The binder covers a surface built from an exposed β-strand edge, a neighbouring hydrophobic patch and a rim of loops and charged side chains. This surface belongs to a phi13-family phage major tail protein from Atopobiaceae, and the sequence used here may be one domain of it.

Target sequence: MAAEQKVRFGLSKLHFAELTADGKAAKPWPNIGAKSVSVSNGSSSSMSIPADNNPNFFTKSGGASGKEYEFEATRFVRDFYTKILGQTKDATTGALVESVDDVAKQFAVGFEISGDLGGYRVWVLNCAATGVPTYSANTNTEGSLSESSEKLSVKASSIKCKDGKERTVVTFEPGDAGYATAFDAVPFLAAAA

Starting design, a 63-residue minibinder: HRTYIYRHESKYGWIPGILEVDDDDDDDDDDEEEEELEEYVMEVYLQFFPNIRREGLQRIKTQ

The predicted pose of the binder on its target:
């Protein structure tokens, strides 16, 4: 009830694509080292106001609109920090510089969730990072660090696609026509120049 | 902190998902709580796998 719950899926082939202000998508690029995606319900399901008398709101939102996801990878690559978070590479030292003046972009996230005979290739079309990736470490049974990762929290919302329809999540099964090329471009969005 | 392993049958094999629950309650796993957890897990699965059905979801006992 007041408990926090999250469901975690193992994933691979994590991809990002920055979005322009008018919703066009860059060519996707990979973030190797992907581990998982988690979906959580938050801790306030009983808290404030019950949903209003609007049964159509849930149906129209598609279930995934407004959801928060957490992506885990061994690390997030430099392209994520520069292309998505807007950080600058210092020309003299090569250092990656975080500044209060950085302007983050919205982005699409693509990934594959494995099945035994093939994976499901998923795009969450319109995400915003709620912060920079944070370090996460697990302690093994002997009390020493045994593995580490970085976690990124994002908030998803719907986006108006080039055919005028609003979408949140697109899923390809192994037999679908778009499966083999699912990560070549963000589906249903126009390409950025 | 409690962890449950779920999986969902699909045309392409099983899709595993791990439910993590972080609350202060005892480790009470009665039928009402299990049904509520299963409904939440199913809701999450449907976000990524819209054509699956509830009867395909299983919880795997890990004890």

At the start, the binder's second strand pairs with the backbone of target E4, K6 and R8. Its first helix and the following loop lay V44, Y45, F48 and F49 over the patch around target F9, while the loop carrying binder S10 and Y12 meets target Y120. Every structure and effect on binding here is a computational prediction, not a measurement. Each mutant is made from, and compared with, the best design so far, called the baseline.

## Mutant 1: I15A/F48M

The predicted verdict on I15A/F48M is detrimental. Binder F48 reaches from the helix to target F9, V39, Y69, F111, I113 and V122, of which methionine keeps only F111 and I113. On the strand, alanine gives up I15's packing against target F9 and Y120. Both substitutions thin the hydrophobic cover, so either could be responsible, and the baseline stays.

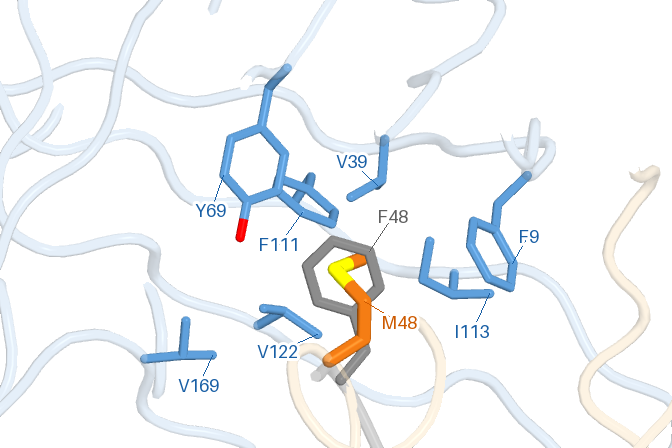
F48M, with the old side chain in gray, the new one in orange and target residues including F9, Y69, F111 and I113 in blue. Here and below, any dashes link polar atoms that lie close in one sampled model; only those that persist from model to model count as bonds in the text.

## Mutant 2: Y40F

Y40F likely makes a tighter binder, according to the model. Removing the hydroxyl from this helix residue ends its hydrogen bonds to the backbone of target Q5, V39 and N41, but the ring still lies against Q5, V7, S40 and N41 and now meets K6 too. Perhaps those bonds do not repay the cost of burying a polar group. Y40F enters the baseline.

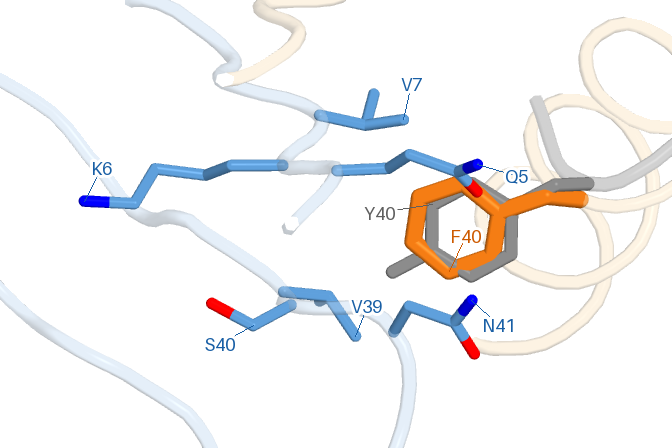
Y40F among target Q5, K6, V7, V39, S40 and N41.

## Mutant 3: S10T/Y12H

Given S10T/Y12H, the model expects essentially unaltered binding. In the binder's loop, threonine keeps serine's hydrogen bond to target Y120 and adds packing against it. Histidine retains tyrosine's contacts with target Y120, E173 and P174 and gains a hydrogen bond to E173. The extra contacts bring no clear benefit, and the pair is set aside.

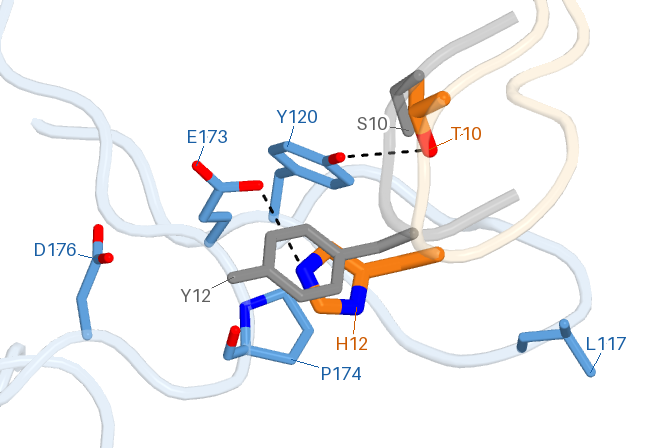
S10T and Y12H beside target L117, Y120, E173 and P174.

## Mutant 4: L19S/E20S

Incorporating L19S/E20S is predicted to reduce affinity sharply. Binder position 20 keeps its backbone pairing with target K6, but serine cannot replace the salt bridge to target R8. Although binder S19 contacts target V7, W14 further along the strand loses its backbone pairing with target D116. The missing charge and serine's weaker preference for strands may both matter. Neither substitution is kept.

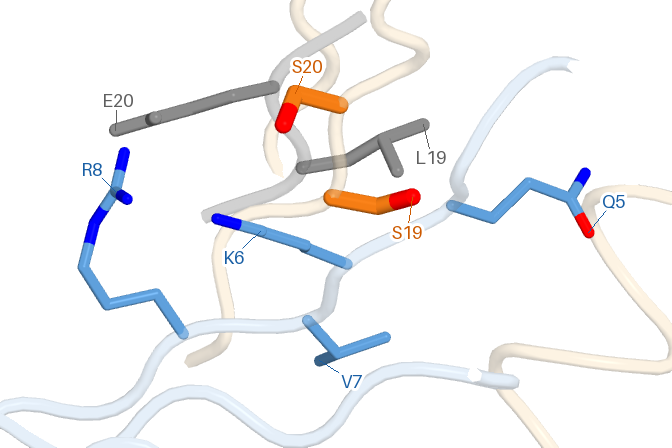
L19S and E20S opposite target Q5, K6, V7 and R8.

## Mutant 5: Y12H/G17A/N51R

As for Y12H/G17A/N51R, the binder ends up binding better in the model. Loop residue N51 has no stable partner, whereas arginine forms salt bridges with target E173 and D176. On the strand, A17 sets a methyl group against target F9, which glycine only grazes. Binder H12 adds hydrogen bonds to target E173 and the L117 backbone. Any of these could contribute, and all three join the baseline.

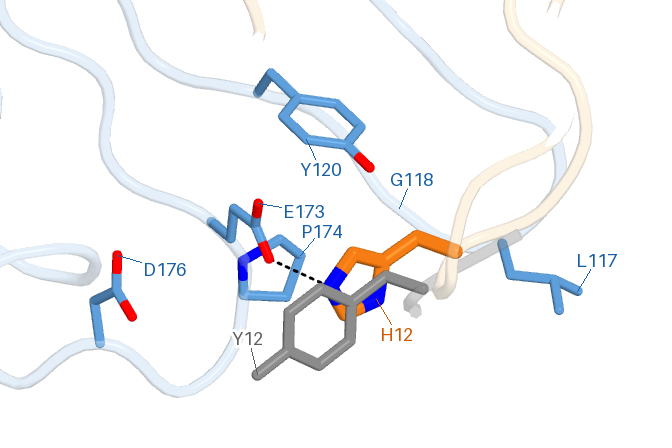
Y12H near target L117, Y120, E173, P174 and D176.

## Mutant 6: S10T/Q47I

The computed verdict on S10T/Q47I is beneficial. On the helix, isoleucine trades glutamine's hydrogen bond to target Y69 for packing against it, and stays in contact with target K67. An aromatic ring and a lysine's hydrocarbon stem plausibly suit a nonpolar neighbour. Binder T10 again adds packing against target Y120, so the credit cannot be assigned to either alone. Both are carried forward.

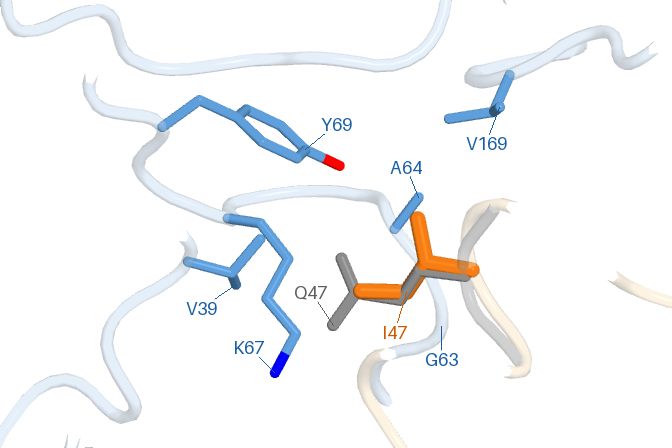
Q47I beside target V39, K67 and Y69.

## Mutant 7: V44M

V44M likely leaves modelled binding neither tighter nor looser. The longer helix side chain keeps target V7 and V39 and exchanges F9 for S40, while binder F40 loses touch with target S40 and N41. Contact seems to be redistributed with no net gain, and valine stays.

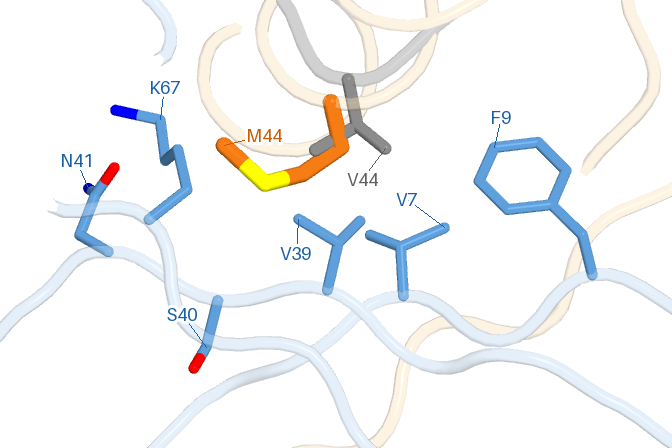
V44M among target V7, F9, V39 and S40.

## Mutant 8: A17R/P50R

Given A17R/P50R, the model expects greatly diminished binding. It cannot place this mutant reliably, so the new contacts are unknown. In the baseline, strand residue A17 rests against target F9 and loop residue P50 only brushes target T171. A long, charged arginine probably fits poorly beside that phenylalanine, though losing the rigid proline may also hurt. The baseline stands.

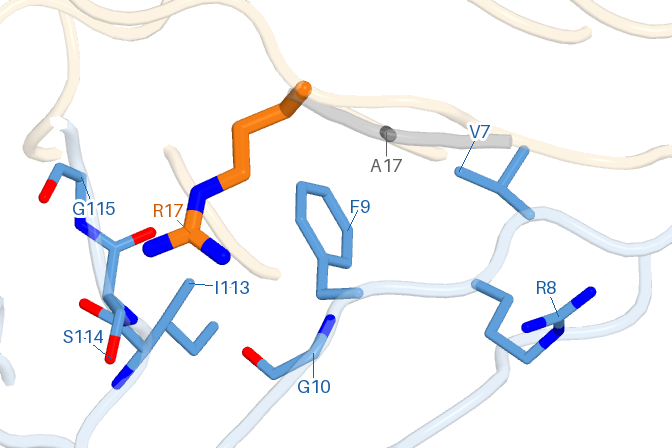
A17R, with the mutant laid onto the earlier design's pose, near target V7, F9 and I113.

## Mutant 9: T62A

Incorporating T62A is not expected to alter affinity appreciably. This loop position near the binder's C-terminus makes no lasting target contact with either side chain. Binder H12 loses a hydrogen bond to the backbone of target P174, at no apparent cost. Threonine is retained.

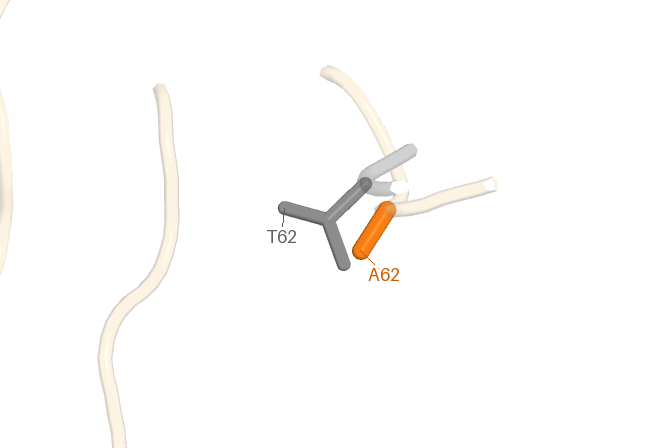
T62A, with no target residue close enough to be drawn.

## Mutant 10: I15V/A17P/D24I

As for I15V/A17P/D24I, predicted binding ends up far worse. The shorter V15 still reaches target F9 but loses Y120, and binder loop position 24 remains peripheral. Binder P17 contacts target V7 and F9, yet proline lacks a backbone NH and generally sits badly within a strand. Strain there is a plausible cause, though not an isolated one. All three are dropped.

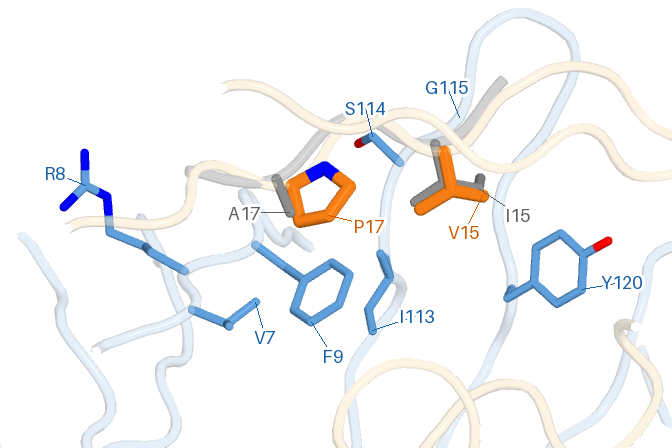
I15V and A17P near target V7, F9, I113 and Y120.

## Mutant 11: P16R/V21G/F49Y

The predicted verdict on P16R/V21G/F49Y is strongly detrimental. Binder loop residue F49 lies against target F9, I113 and Y120, whereas tyrosine keeps only Y120, suggesting that its hydroxyl is unwelcome in this hydrophobic spot. Binder positions 16 and 21 hardly meet the target before or after, although a flexible glycine could loosen their strand. The baseline is unchanged.

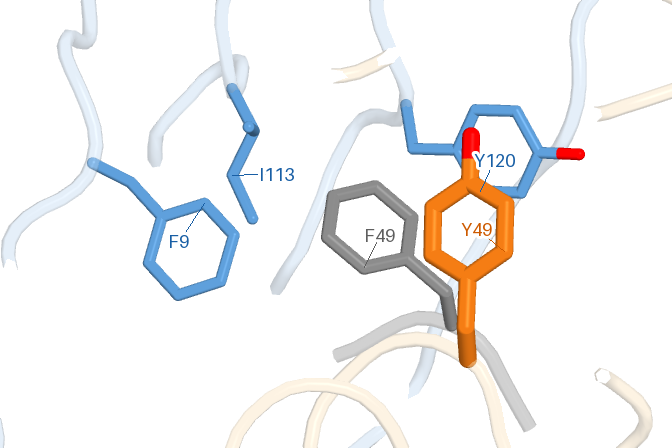
F49Y beside target F9, I113 and Y120.

## Mutant 12: I18R/V41Y

By the model's estimate, I18R/V41Y makes a much looser binder. Strand position 18 keeps its backbone hydrogen bond with target R8, and helix position 41 still only skims target V7, so the contacts do not explain the drop. Repulsion between the arginines or crowding within the binder is possible. Neither substitution is adopted.

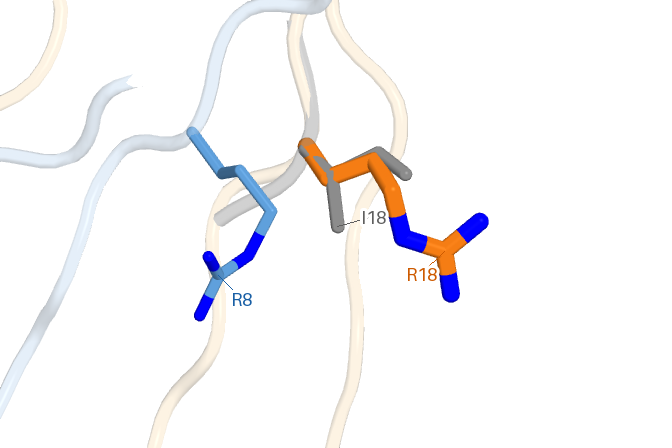
I18R next to target R8.

## Mutant 13: L19F/E43K/R51E

Given L19F/E43K/R51E, the model expects diminished binding. On the strand, F19 gains packing against target Q5, K6 and V7. However, helix position 43 loses its salt bridge to target K67, and loop position 51 swaps its bridges to target E173 and D176 for a like charge near E173. The charge reversals probably outweigh the gains, which include a bridge from binder K11 to target E173. The baseline holds.

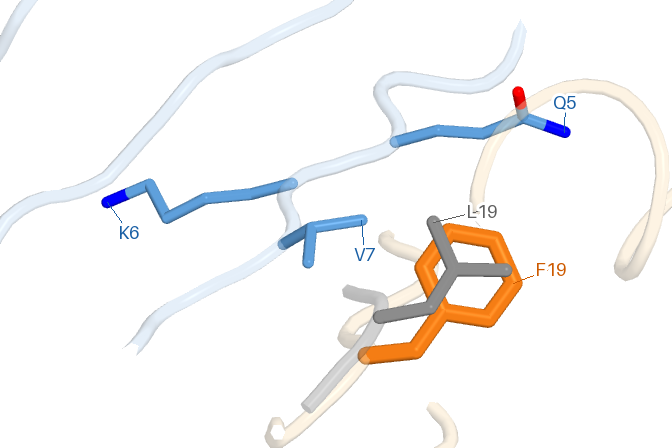
L19F along target Q5, K6 and V7.

## Mutant 14: K11F/E43K/F49A

Incorporating K11F/E43K/F49A is predicted to reduce affinity. Binder K43 again forfeits the salt bridge to target K67, and A49 is too short to reach target F9 and I113. In the earlier loop, binder F11 finds no consistent partner and T10 loses its hydrogen bond to target Y120. Lost charge pairing and lost packing may share the blame, and nothing is carried forward.

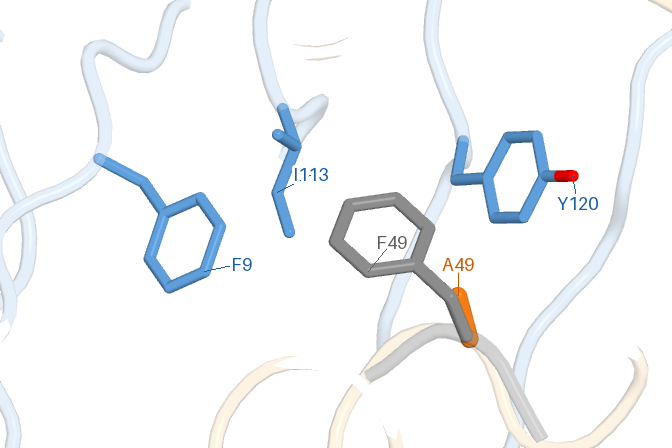
F49A beside target F9, I113 and Y120.

## Mutant 15: P16S/A17F/I18Y

As for P16S/A17F/I18Y, the binder ends up binding far worse in the model. On its strand, S16 has no regular target contact, F17 reaches target V7 as well as F9, and Y18 adds packing against target R8. Meanwhile, binder T10 loses its hydrogen bond to target Y120, and binder H12 its packing against target Y120 and E173. The bulkier strand may displace that loop. The mutant is discarded.

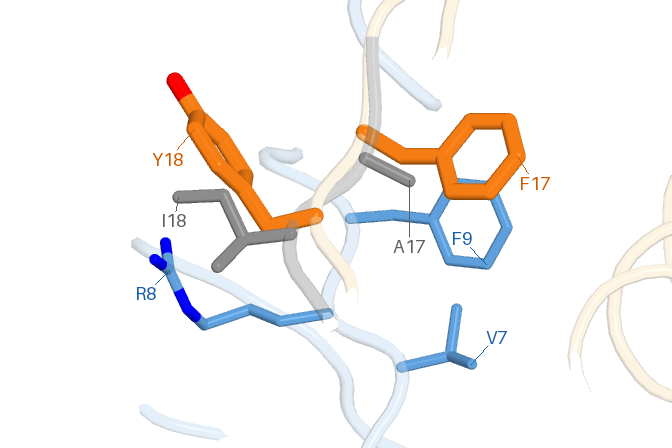
A17F and I18Y opposite target V7, R8 and F9.

## Mutant 16: D29G

The computed verdict on D29G is inconsequential. Neither residue engages the target from this position in the binder's acidic loop. As with T62A, binder H12 loses its hydrogen bond to target P174 without evident effect, and the baseline stays.

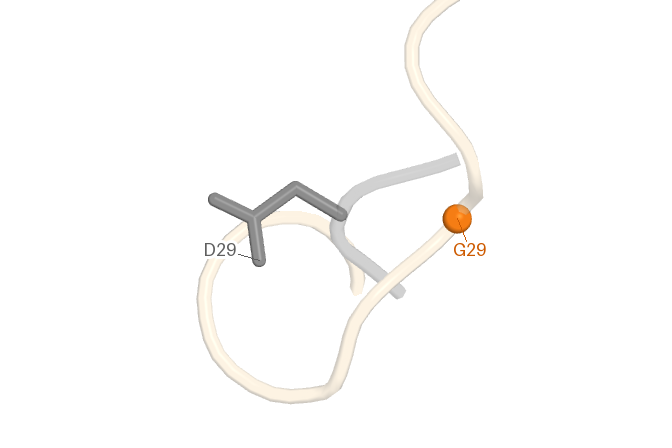
D29G, with the old binder laid onto the new pose and no target residue close enough to be drawn.

## What this target wants from a binder

The best design carries S10T/Y12H/G17A/Y40F/Q47I/N51R. Its interface is modelled with confidence, and it is predicted to bind far better than the starting design.

Final sequence: HRTYIYRHETKHGWIPAILEVDDDDDDDDDDEEEEELEEFVMEVYLIFFPRIRREGLQRIKTQ

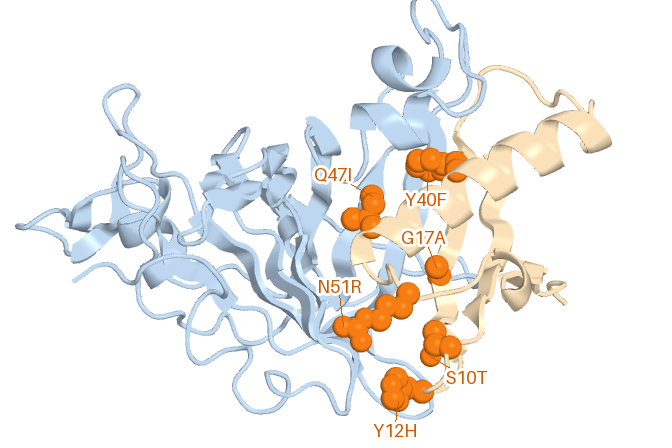
The whole final complex, with the target in pale blue, the binder in pale orange and the side chains that differ from the start as orange spheres.

The predictions favor a hydrophobic centre over target V7, F9, V39 and I113. Phenylalanines at binder positions 40, 48 and 49 supply much of it, supported by I15, a small A17, V44 and Y45, with I47 against target K67 and Y69. Alongside runs a binder strand whose residues 14, 18, 20 and 22 pair with the target's backbone.

At the rim, the favored designs match charges: binder E20 with target R8, binder E43 with target K67, and binder R51 with target E173 and D176. Binder T10 and H12 combine packing and hydrogen bonding around target Y120 and P174.

The warnings come from combined substitutions and so remain inferences. The predictions argue against shrinking binder positions 15, 48 or 49, adding a hydroxyl at 49, placing bulk or proline at 17, weakening the strand, and removing or reversing the paired charges. Substitutions away from the interface, at binder positions 29 and 62, make little predicted difference.